Nanobody variants against a Bacteroidales KTSC domain-containing protein

The target is a KTSC domain-containing protein from Bacteroidales, possibly a single domain of it.

Target sequence: MNWKKLTEADYSDDEIKVLRITTKHGRVVYETGVADKGGELWHHSDSSAFPSRYLGTVKQHKEIHFVAVNEILF

Starting nanobody, numbered sequentially along the chain: EVQLVESGGGLVQPGGSLRLSCAASGRTLSIKSVGWFRQAPGQEREFVALISASGSYIDYSDSAKGRFTISRDNAKNTVYLQMNSLKPEDTGVYFCAAYTGGGRPRVYWGQGTQVTVSS

This is the structural model for those sequences.
Amino acid sequence: MNWKKLTEADYSDDEIKVLRITTKHGRVVYETGVADKGGELWHHSDSSAFPSRYLGTVKQHKEIHFVAVNEILF
Amino acid sequence: EVQLVESGGGLVQPGGSLRLSCAASGRTLSIKSVGWFRQAPGQEREFVALISASGSYIDYSDSAKGRFTISRDNAKNTVYLQMNSLKPEDTGVYFCAAYTGGGRPRVYWGQGTQVTVSS
């Protein structure tokens, strides 16, 4: 996947992304979700058994890279 | 709506193999890419592999490269993860995620299947 560094220009209430989150402790975590216009992260799920959940703020992490889900729908 | 059910997990010794299945039902024609993720107890979710709708694009995590193979059978609406040379660090619950097209993209998850690699 062509990972792009997340910046404030990429924040969106609607765009679902595959997120590669590098935490402040150096761990790499993968989520599928939203970095909203307020700079907050959400796990996104359309499955009723696995609801969406809050993941904290973008700024609490060392860095985030992403791929927009629209780019992997081929 | 899409429902996903993972299967094929189990207990295996290091060096062993397992084949996981992600079977989809419901509005399966909307499914495009499918990914595998895993989560060990007390750990965050990790990416394992992704396959595109046609199967023409495949991506693996560094830990999966050379050991795991993702494939799909669109006639059966099933995506597979062949896992070889299993190690204790591969232990975890394996989830599939289906990414749908048409209109607004959606993401559907299964309940997961347990893989335990124990010496």

All structures and binding effects here are predicted by a model, and none is an experimental result.

The first variant swaps G to N at position 101, in the binder's CDR3, and the modelled interface improves. Glycine only grazes the target's L73, whereas asparagine has a side chain to rest against it. That fuller contact may account for the gain, which comes despite a lost salt bridge between binder R106 and target D46. This variant becomes the current lead.

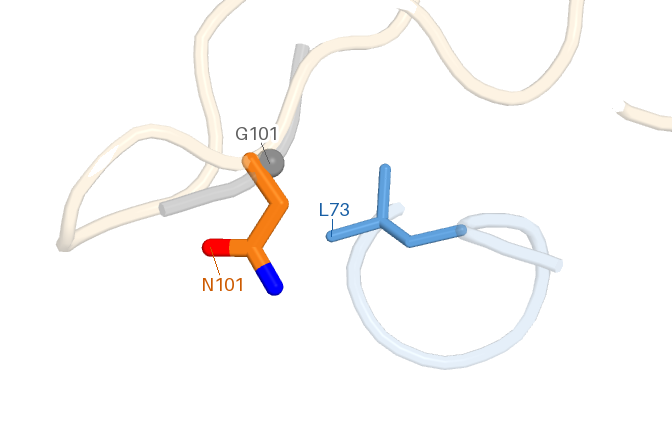
G to N at position 101 beside target L73, with the old side chain in gray, the new one in orange and the target in blue. Each close-up shows one of several predicted models, with close polar atoms joined by dashes; the description keeps to bonds found in a majority of the models.

Two CDR2 swaps, L to G at position 50 and A to S at position 53, together come out far behind in the prediction. In the current lead, L50 lies against target M1 and I72, and A53 shares a backbone hydrogen bond with target F74. The variant cannot be placed reliably on the target. Losing the leucine's hydrophobic surface is a plausible cause, though neither swap is tested alone.

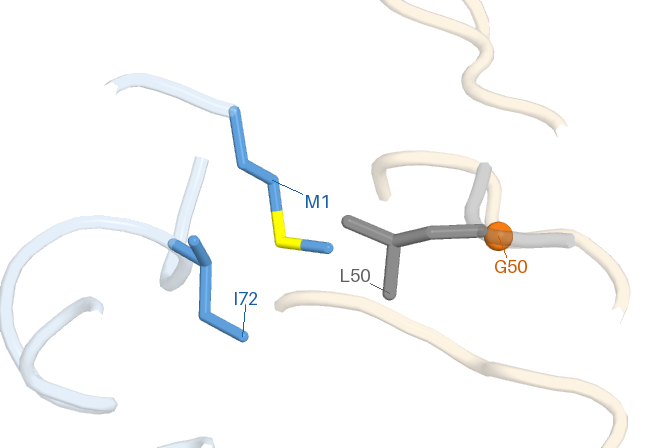
L to G at position 50 near target M1 and I72, with the variant laid onto the earlier design's pose.

Y to I at position 99, in CDR3, is computed to be strongly unfavorable. The tyrosine touches target V18, V69 and I72 and hydrogen bonds to target T32. With isoleucine, the model finds no dependable binding arrangement. A shorter, branched side chain probably cannot span this mostly hydrophobic patch as a ring does.

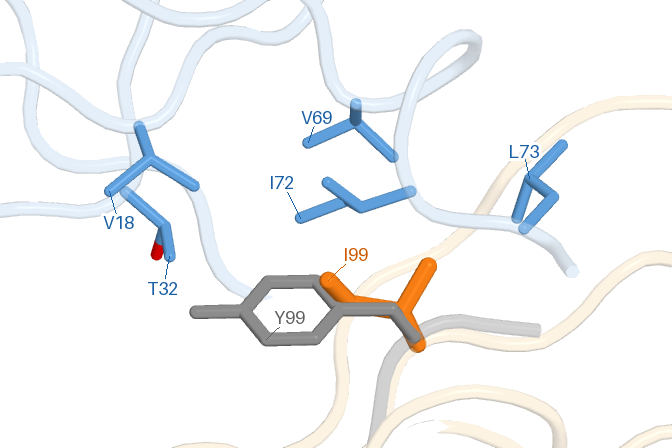
Y to I at position 99 among target V18, T32, V69, I72 and L73.

With S to I at position 33, in CDR1, the modelled interface deteriorates sharply. Serine sits against target I72 and hydrogen bonds to its backbone. Isoleucine has no hydroxyl to offer and needs more room, either of which could explain why the variant's placement becomes uncertain.

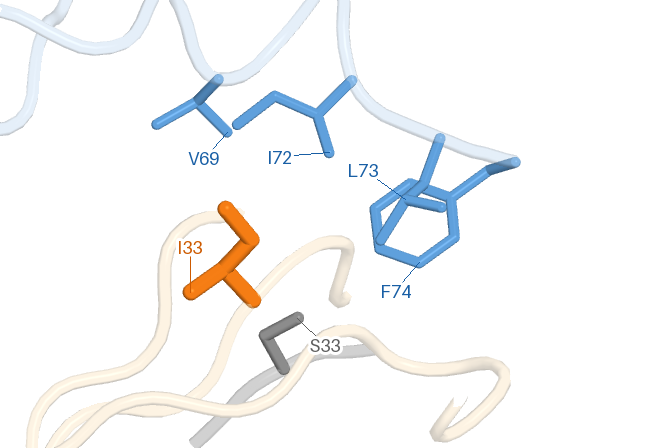
S to I at position 33 near target V69, I72, L73 and F74.

R to K at position 106, in CDR3, falls far behind in the prediction, with no reliable docking. The arginine lies against target D46, although their salt bridge is already absent in the current lead. Lysine keeps the positive charge, so charge alone seems insufficient here. The contacts do not explain so large an effect.

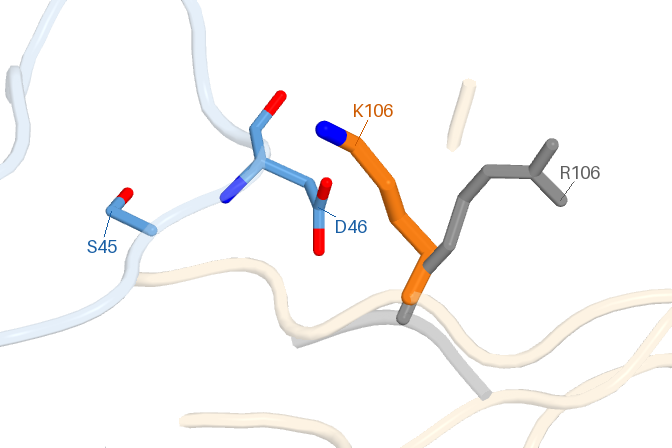
R to K at position 106 near target S45 and D46, with the variant laid onto the earlier design's pose.

Y to F at position 108, also in CDR3, leaves the modelled interface essentially unchanged. Either ring rests against target D46, which suggests that the hydroxyl contributes little. The current lead keeps its tyrosine.

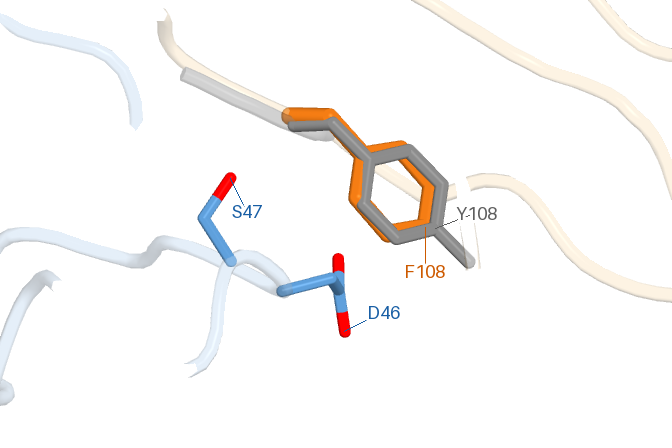
Y to F at position 108 beside target D46 and S47.

Combining S to D at position 33 with R to K at position 106 is computed to be highly unfavorable. The serine's hydrogen bond to target I72 and the arginine's contact with target D46 give way to a complex the model cannot resolve. Since the lysine does this by itself, the variant says little about aspartate, except that it brings no rescue.

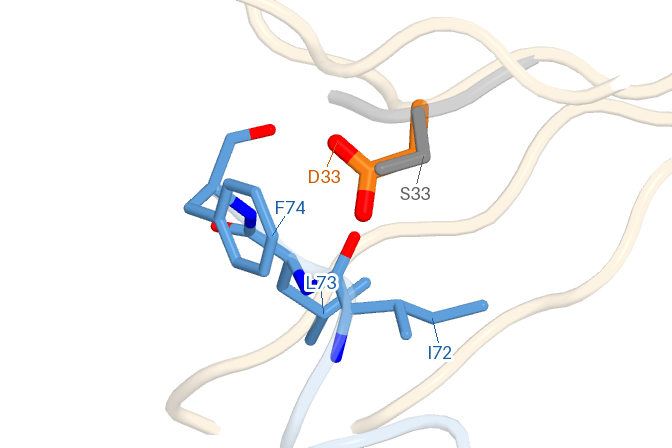
S to D at position 33 near target I72, L73 and F74, with the variant laid onto the earlier design's pose.

K to R at position 32, in CDR1, paired with Y to F at position 99, comes out far ahead in the prediction. Arginine keeps the lysine's contact with target L73 and adds a hydrogen bond to its backbone. Phenylalanine gives up the hydrogen bond to target T32 but nestles against that residue along with V18, V69 and I72.

Elsewhere, binder P105 gains contact with target V69, while binder W109 leaves target H43 to touch and hydrogen bond with target T32. Removing the tyrosine hydroxyl may free the threonine for this new partner, but the credit cannot be divided between the swaps. Both are carried forward in the current lead.

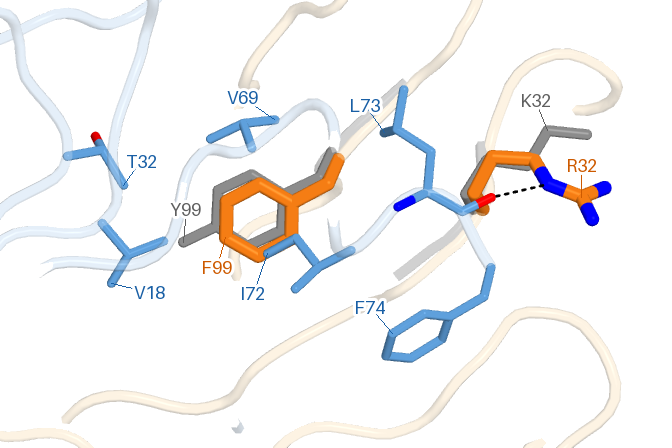
Y to F at position 99 and K to R at position 32, with target V18, T32, V69, I72, L73 and F74.

The modelled interface deteriorates greatly with F to V at position 99. Valine still reaches target V69 and I72 and picks up L73, but it loses V18 and T32. Binder P105 also parts from target V69 and N70. New contacts from binder S33 to target I72 and from binder Y57 to target M1 do not compensate. As with isoleucine, hydrophobicity without the ring's reach appears inadequate.

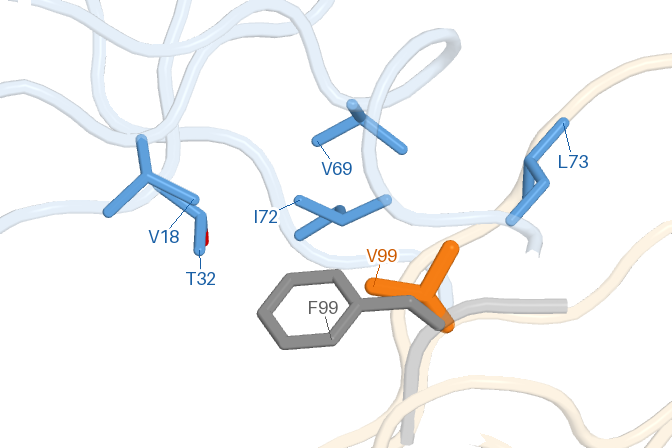
F to V at position 99 among target V18, T32, V69, I72 and L73.

L to I at position 50 comes out behind in the prediction. Both residues touch target M1, so the contacts offer no clear explanation. Isoleucine branches closer to the backbone and may simply fit the methionine less well.

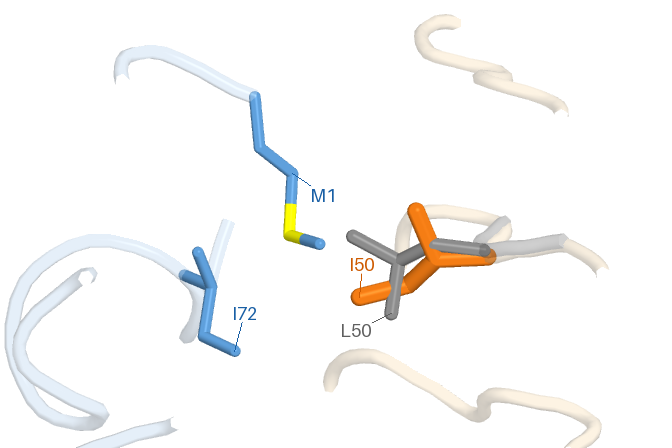
L to I at position 50 near target M1 and I72.

T to M at position 100 and V to H at position 107, both in CDR3, are together computed to be very unfavorable, and the variant has no trustworthy placement. T100 only brushes target L73. V107 is more involved, fitting against target T32 and V69 while its backbone hydrogen bonds to target D46, so it is the likelier source of trouble.

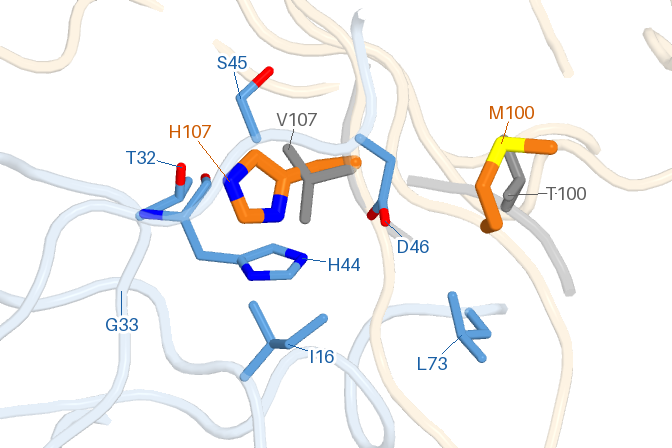
V to H at position 107 and T to M at position 100, laid onto the earlier design's pose, with target I16, T32, G33, H44, S45, D46 and L73.

On its own, V to H at position 107 also lands far behind in the prediction, again without dependable docking. Histidine is therefore enough to account for the preceding result, and the methionine's effect remains unknown. A larger, more polar ring may not fit between target T32 and V69 without pulling the binder's backbone away from target D46.

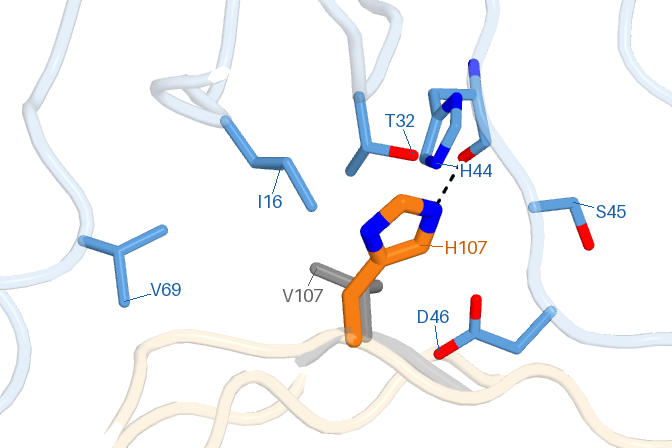
V to H at position 107 near target I16, T32, H44, S45, D46 and V69.

When R is swapped to P at position 32, the modelled interface deteriorates severely. Arginine lies along target L73 and hydrogen bonds to its backbone, whereas proline makes no consistent contact with the target. Proline lacks both the reach and the hydrogen bond donors, and it may also distort CDR1.

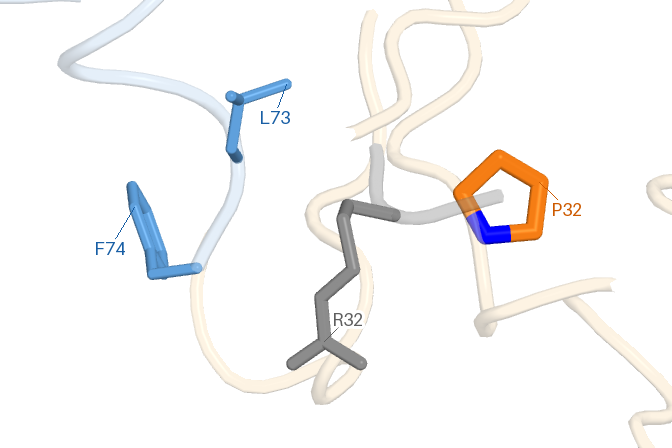
R to P at position 32 beside target L73 and F74.

T to L at position 100 with P to W at position 105 is computed to be strongly unfavorable. T100 has little contact to lose, but P105 sits against target V69, N70 and L73. The model cannot settle on a complex for this variant. Tryptophan could crowd that surface or loosen a loop shaped by proline, although the leucine may also contribute.

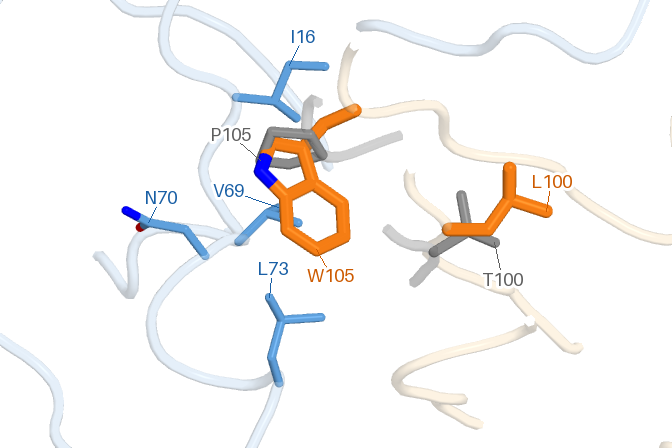
P to W at position 105 and T to L at position 100, with target I16, V69, N70 and L73.

A variant with L to A at position 50 and V to L at position 107 comes out far behind in the prediction, its position on the target uncertain. Alanine shortens the side chain that meets target M1, while leucine lengthens the one fitted against target T32 and V69. Either size mismatch could be responsible.

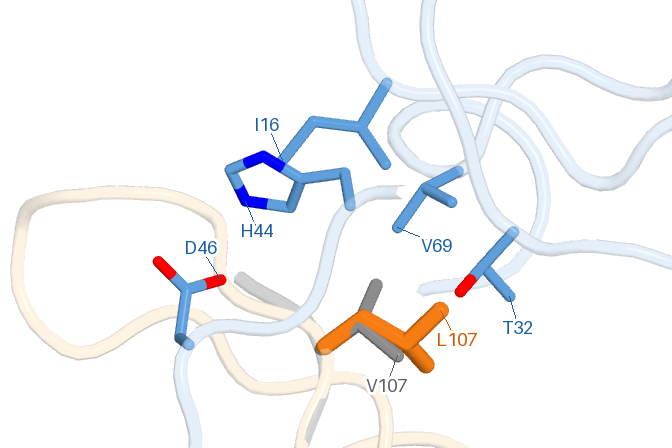
V to L at position 107 near target I16, T32, H44, D46 and V69, with the variant laid onto the earlier design's pose.

Y to I at position 57, in CDR2, is computed to be unfavorable. Isoleucine preserves the contact with target F74 but loses the tyrosine's hydrogen bond to the backbone of target M1. Binder P105 also loses touch with target V69. Tyrosine probably suits this spot because it can engage both ends of the target chain at once.

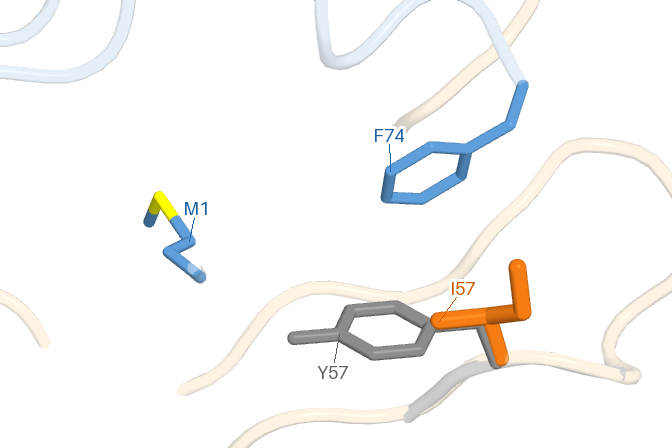
Y to I at position 57 with target M1 and F74.

The modelled interface deteriorates heavily with R to Y at position 32 and F to T at position 99, and no reliable arrangement emerges. The swaps replace the arginine bonded to target L73 and the ring spanning target V18, T32, V69 and I72. Small, polar threonine looks ill suited to that patch, given the results for valine and isoleucine, but the tyrosine's share is unknown.

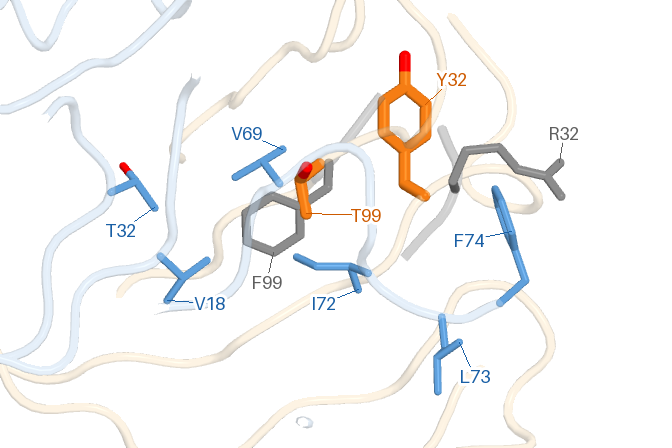
F to T at position 99 and R to Y at position 32, with target V18, T32, V69, I72, L73 and F74.

F to W at position 99 together with V to R at position 107 ends up far behind in the prediction, with the docking unresolved. Both original residues touch target T32 and V69, so enlarging both may overfill the shared space, and arginine brings charge to a largely nonpolar spot. Tryptophan cannot be judged separately from this pair.

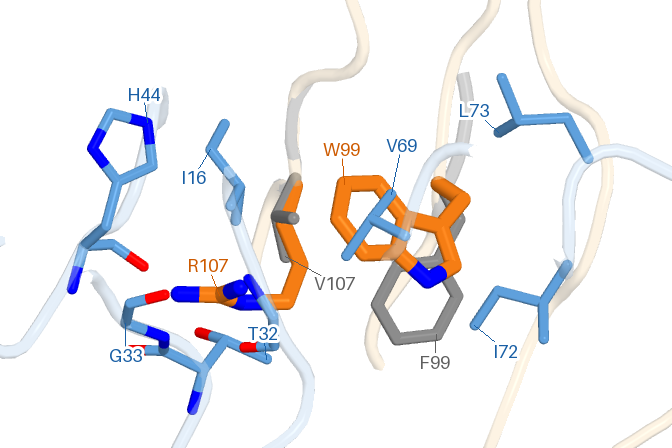
V to R at position 107 and F to W at position 99, laid onto the earlier design's pose, with target I16, K17, T32, G33, H44, V69, I72 and L73.

The best design overall is the current lead, carrying K to R at position 32, Y to F at position 99 and G to N at position 101. It comes out far ahead of the starting nanobody in the prediction, though its modelled interface is only moderately certain.

Final sequence: EVQLVESGGGLVQPGGSLRLSCAASGRTLSIRSVGWFRQAPGQEREFVALISASGSYIDYSDSAKGRFTISRDNAKNTVYLQMNSLKPEDTGVYFCAAFTNGGRPRVYWGQGTQVTVSS

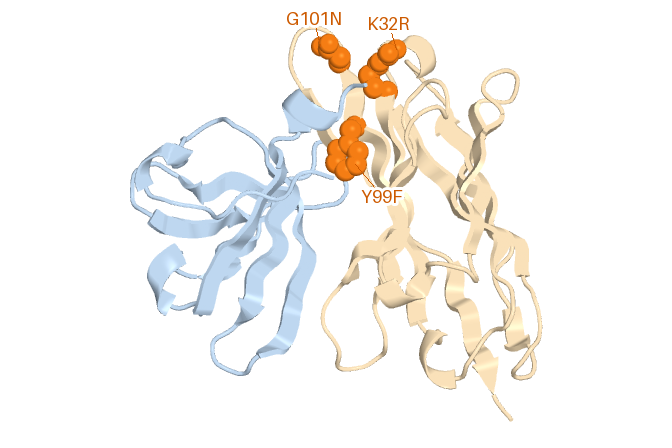
The whole final complex, with the target in pale blue, the binder in pale orange and the side chains that differ from the start as orange spheres.

Against this target, the predictions favor an aromatic ring at binder position 99 to cover target V18, T32, V69 and I72, with compact V107 and P105 nearby. Near the target's chain ends, they favor binder R32 and N101 against target L73, a small hydrogen bonding serine at position 33, leucine at position 50 against target M1, and tyrosine at position 57 linking target M1 and F74. Beside target D46, arginine is preferred to lysine at position 106, while position 108 accepts tyrosine or phenylalanine. Binder framework residues F37, E44, R45, F47 and W109 also contact the target, but their preferences are untested.

The predictions argue against smaller branched side chains at position 99, isoleucine at positions 33, 50 and 57, and proline at position 32. They also discourage extra bulk at position 107, although only histidine is tested there alone.